Client: The target is a Cro/CI family transcriptional regulator from Comamonadaceae, possibly just one domain of it.

Target sequence: MNALDIAIKNAGGVGKLAAAIGVGQPVVSNWRARGTTPDAVHCVAIERATSGVVTRQALRPEDWHLIWPELLAGAGAEAVTQEPAHG

My starting design is a 94-residue minibinder: NEEEEEEGGGEEESEADRRRRIRTRRRARRTLIGIKRLIKRVSPEAAQLLRNVKRVMKRHLRRLARTRSARVKRRLTEQLENYIDIYEAFKAEQ

Where does it sit?

Consultant: On a patch made of the target's M1, the helical residues I6 and K9, and the stretch from G52 to V54. The binder meets it with helices 2 and 3. All structures and binding effects here are computed, with no experimental measurement behind them.

Client: Each design makes replacements in the incumbent, the best binder so far. Is V53Y with Y83T likely to gain or lose affinity?

Consultant: Likely to lose it. In the starting design, binder V53 only grazes the target's own V53, and binder Y83 grazes the target's N10 and V53. The variant has no reliable pose, so its contacts cannot explain the loss.

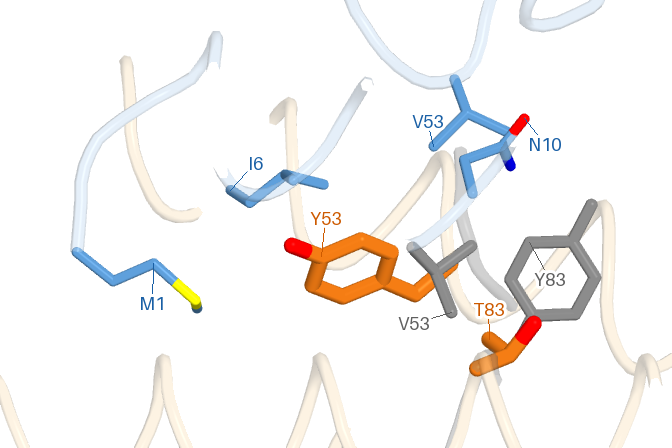
Y83T and V53Y overlaid on the earlier pose near target M1, I6, N10 and V53, with old side chains gray, new ones orange and target residues blue. Only one of the repeated predictions is pictured each time, with dashes for its possible hydrogen bonds; the text goes by what most predictions agree on, which may be fewer bonds.

Client: Would you expect E45Q with E93L to help engagement?

Consultant: No, it should hinder it. Binder E45 hardly reaches target P61, but E93 lies against target M1 and hydrogen-bonds to its backbone. Leucine's side chain cannot make that bond, which may matter, though the new complex is too uncertain to tell.

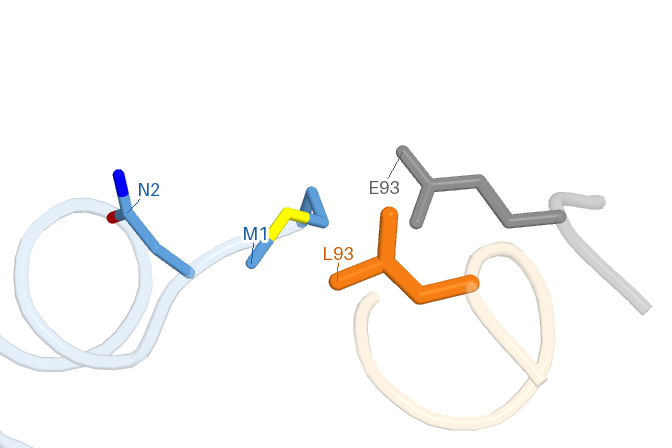
E93L beside target M1 and N2.

Client: In which direction do R55N and N82H shift affinity?

Consultant: Downward, by prediction. Binder R55 only brushes target S51, and N82 brushes target K9, N10 and G12. No dependable pose emerges, and such faint original contacts offer little explanation.

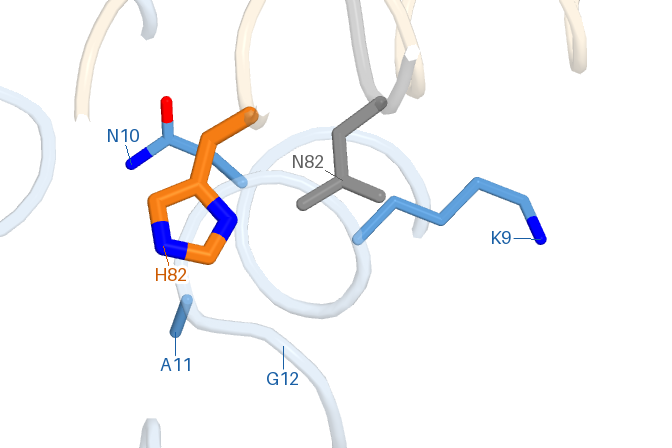
N82H near target K9, N10, A11 and G12.

Client: Is Y83N with A89E enhancing, reducing or neutral?

Consultant: Strongly affinity-enhancing in the prediction, and it becomes the incumbent. On helix 3, the compact amide of N83 hydrogen-bonds to target N10, which tyrosine merely grazed. E89 keeps alanine's contact with target M1 and reaches the positive K9, forming a salt bridge. Binder N82 also settles against target N10. Either replacement, or both, could account for the gain.

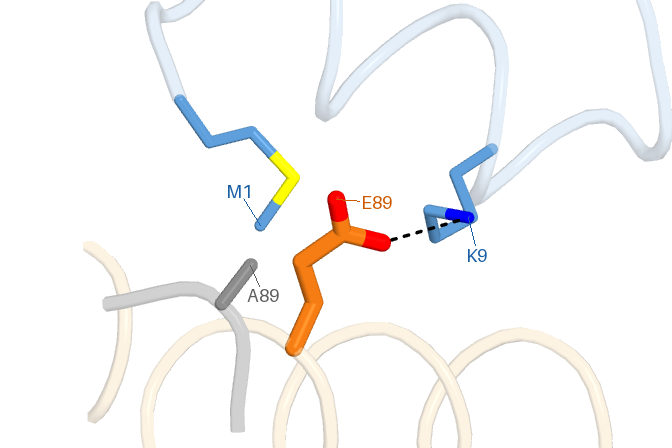
A89E with target M1 and K9.

Client: Consider V53Y with D85E. Does it raise, lower or preserve binding?

Consultant: It lowers predicted binding sharply and leaves no trustworthy pose. Binder V53 and D85 have only glancing contacts, with target V53 and K9 respectively. Tyrosine at 53 now appears in two losing designs, so I suspect its bulk, though it never appears alone.

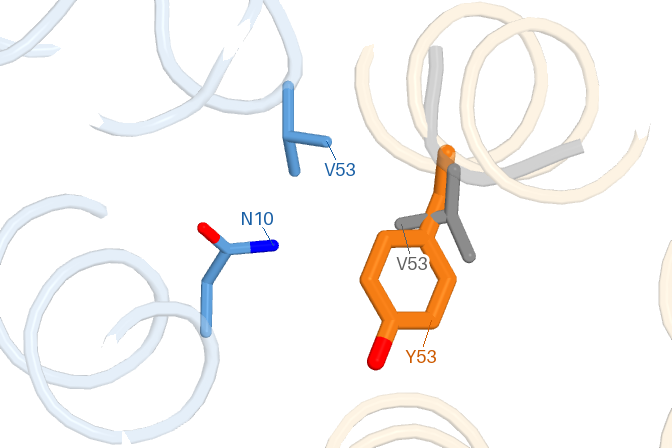
V53Y overlaid on the earlier pose, near target N10 and V53.

Client: Does N82E with E89L stand to gain or lose affinity?

Consultant: It is likely to lose a great deal. In the incumbent, N82 rests on target N10 and hydrogen-bonds to its backbone, while E89 pairs with target K9. Glutamate lacks asparagine's hydrogen-bond donor, and leucine cannot form a salt bridge. Either could matter, but the variant's placement is unresolved.

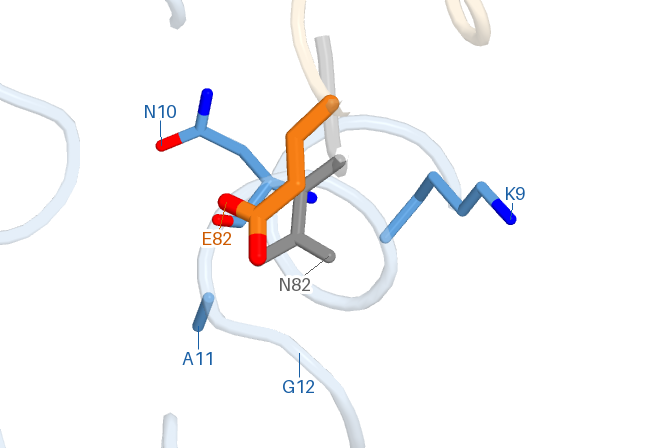
N82E near target K9, N10, A11 and G12.

Client: Should N52E with E93R help the binder engage?

Consultant: No, it should hinder engagement severely. Binder N52 hydrogen-bonds to the backbone of target G52 and V53, and E93 to that of target M1. An amide can both donate and accept hydrogen bonds, which glutamate ordinarily cannot, and arginine reverses the charge at 93. Both attachments may suffer, though there is no firm pose to inspect.

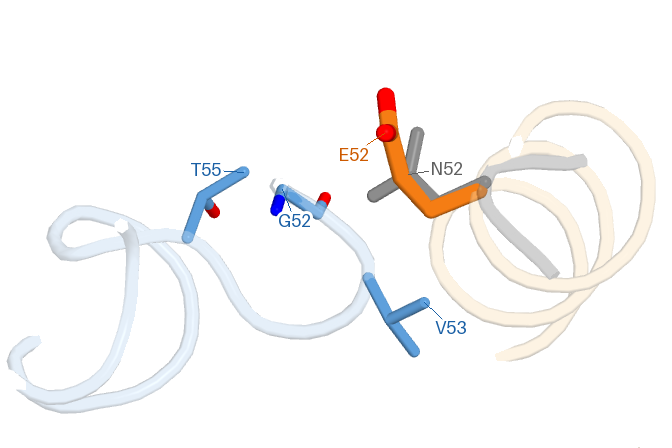
N52E overlaid on the earlier pose, with target G52, V53 and T55.

Client: Which way do L49K and N52K move affinity?

Consultant: It likely drops steeply, with no convincing pose. Binder L49 nestles against target I6 and V54, both hydrophobic, so a charge there is plausibly costly. Lysine at 52 is also a poor match for the short amide that bonds to the target's backbone.

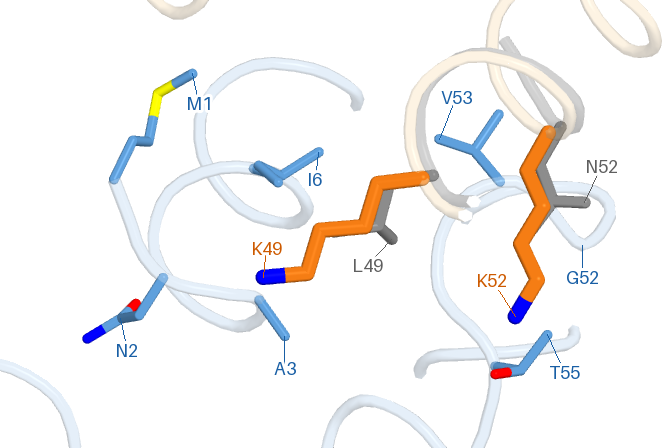
N52K and L49K overlaid on the earlier pose, among target M1, N2, A3, I6, G52, V53 and T55.

Client: How would you classify L49F with N52F?

Consultant: As strongly affinity-reducing in the model. Phenylalanine keeps position 49 hydrophobic but may be too large beside target I6 and V54. At 52, its ring cannot reproduce the hydrogen bonds to target G52 and V53. The pose is uncertain, so both reasons are inferences.

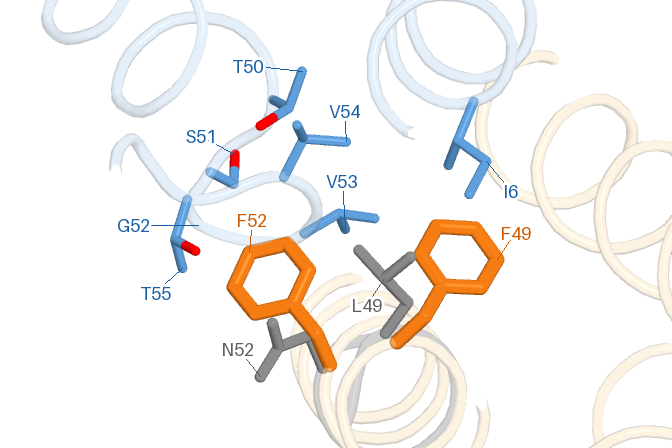
N52F and L49F overlaid on the earlier pose, with target I6 and T50 through T55.

Client: Do N83D and E93D raise, lower or preserve binding?

Consultant: They are predicted to lower it greatly, and the binder finds no clear placement. Aspartate at 83 trades the amide that bonds to target N10 for a negative charge. At 93 it keeps the charge but is one carbon shorter, perhaps falling short of the backbone of target M1.

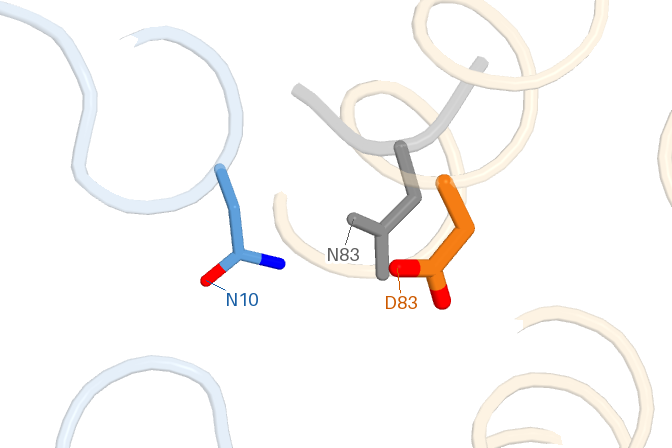
N83D beside target N10.

Client: Is a gain or a loss likelier for L49M with N82K?

Consultant: A loss of affinity is likelier. M49 keeps leucine's contacts with target I6 and V54 and adds target V53. K82 still leans on target N10 but loses the backbone hydrogen bond, and binder N83 loses its bond to N10 too. The extra hydrophobic contact apparently does not make up for those polar ones.

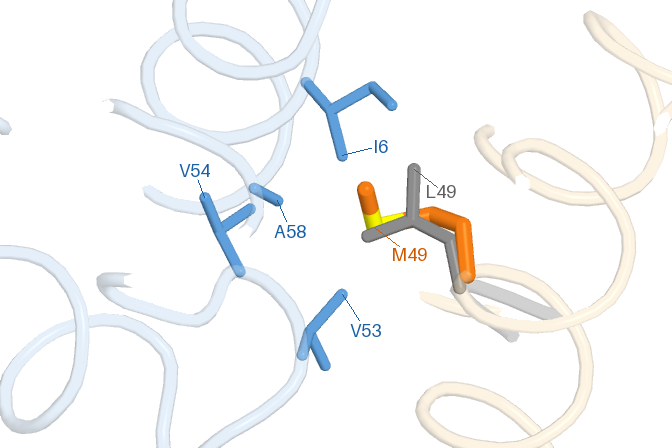
L49M with the old binder overlaid on the new pose, near target I6, V53, V54 and A58.

Client: Would V53L with D85E help engagement?

Consultant: Yes, it should help, and this becomes the incumbent. Leucine reaches one carbon farther than valine and sits properly against target V53. E85 makes no lasting contact, where aspartate grazed target K9. The earlier V53Y design had the same parent and the same D85E, so leucine is clearly preferred to tyrosine here, probably because it fills the gap without crowding it.

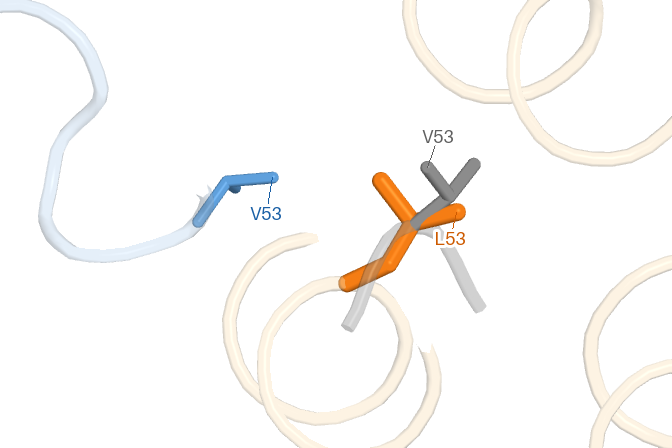
V53L beside target V53.

Client: What direction do you predict for L49I with E85S?

Consultant: Upward; affinity likely rises, and both replacements carry forward. I49 keeps the contact with target I6 but drops V54. S85 brushes target K9, while binder E89 stops lying against that lysine yet retains the salt bridge. These contacts do not explain the gain.

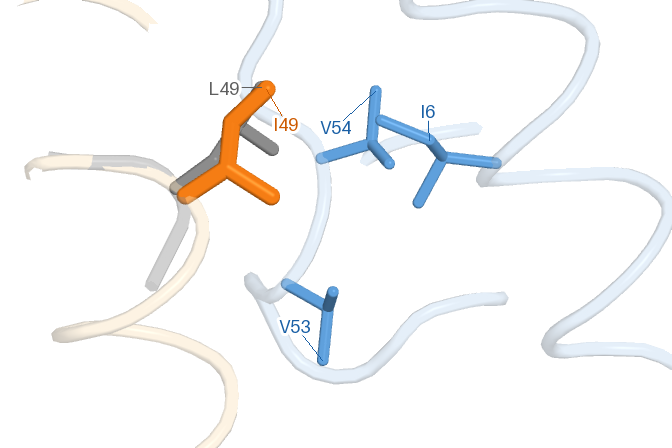
L49I with target I6, V53 and V54.

Client: Does F90V with E93Q count as enhancing, reducing or neutral?

Consultant: Affinity-reducing, as modelled. Binder F90 covers target M1 and I6, whereas the smaller valine hardly reaches M1 and leaves I6. Q93 keeps the hydrogen bond to the backbone of M1 and also rests against that residue. Lost hydrophobic coverage at 90 therefore seems the likelier cause.

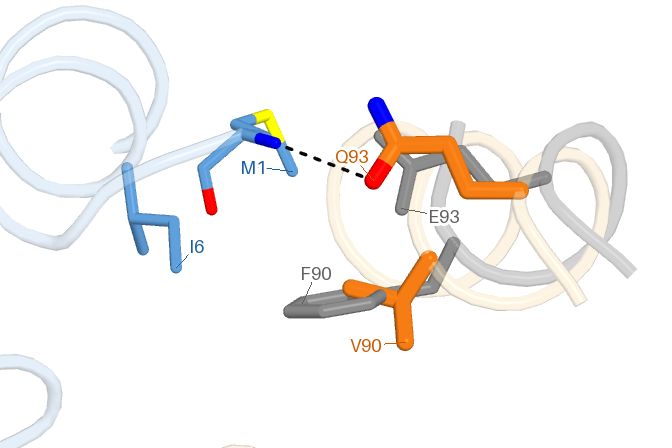
F90V and E93Q with target M1 and I6.

Client: Consider Q79N with E89G. What happens to binding?

Consultant: It is predicted to be roughly preserved, and the incumbent stays. Neither residue at 79 makes steady contact with the target. G89 gives up the salt bridge to target K9 and only grazes M1. That suggests the bridge is dispensable in this design, perhaps because an exposed charge pair competes with water.

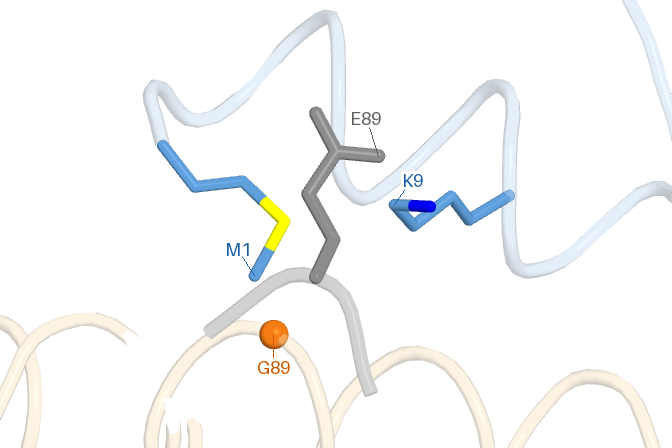
E89G near target M1 and K9.

Client: Is N52M with N83E likely to gain or lose affinity?

Consultant: Likely to lose heavily, with no credible pose. Methionine cannot stand in for N52's hydrogen bonds to the backbone of target G52 and V53. Glutamate at 83 is longer than the asparagine that bonds to target N10, and charged. Their separate effects are unknown.

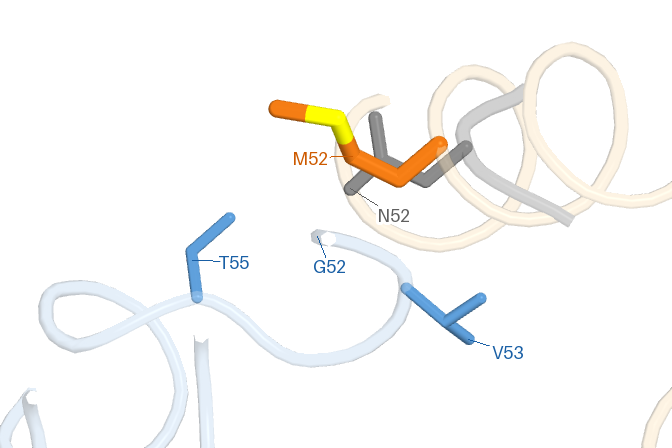
N52M with target G52, V53 and T55.

Client: Would you expect E2Q with L53E to help?

Consultant: No, it should hinder engagement badly. Binder position 2 lies in a loop and has no steady target contact before or after. E53 still lies against target V53, but brings a carboxylate to a hydrophobic side chain that cannot repay its loss of water. That mismatch is the probable cause.

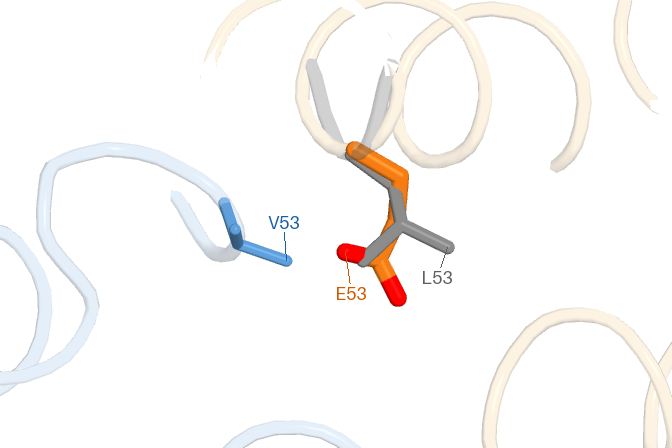
L53E beside target V53.

Client: Which design is best overall?

Consultant: The one carrying L49I, V53L, Y83N, D85S and A89E. Its predicted binding is far better than the starting design's, and its modelled interface is confident.

Final sequence: NEEEEEEGGGEEESEADRRRRIRTRRRARRTLIGIKRLIKRVSPEAAQILRNLKRVMKRHLRRLARTRSARVKRRLTEQLENNISIYEEFKAEQ

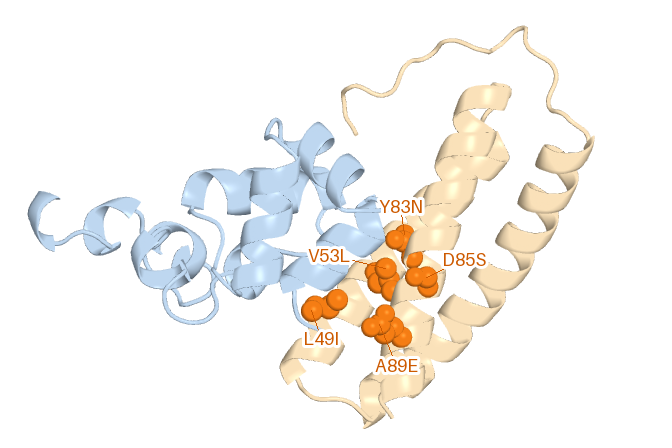
The whole final complex, with the target pale blue, the binder pale orange and side chains that differ from the start as orange spheres.

Client: So what does this target want from a binder?

Consultant: The predictions favor hydrophobic contacts supported by well-placed hydrogen bonds. On helix 2, they favor aliphatic side chains: binder I49 on target I6, and L53 and V56 on target V53. On helix 3, binder I86 covers target I6, K9 and N10, and the large ring of F90 covers target M1 and I6.

For hydrogen bonds, they favor asparagine at binder position 52, facing the backbone of target G52 and V53, and at 82 and 83, facing target N10. Glutamate at 93 reaches the backbone of target M1, as glutamine also can. Binder R59 bonds to target S51, though neither it nor V56 or I86 is varied here. The salt bridge from binder E89 to target K9 looks optional.

They disfavor charged or aromatic side chains at 49 and 53, replacing N52, N82 or the new N83, shrinking F90, and leucine, arginine or aspartate at 93. Every design changes two residues at once, so these preferences for single positions remain inferences.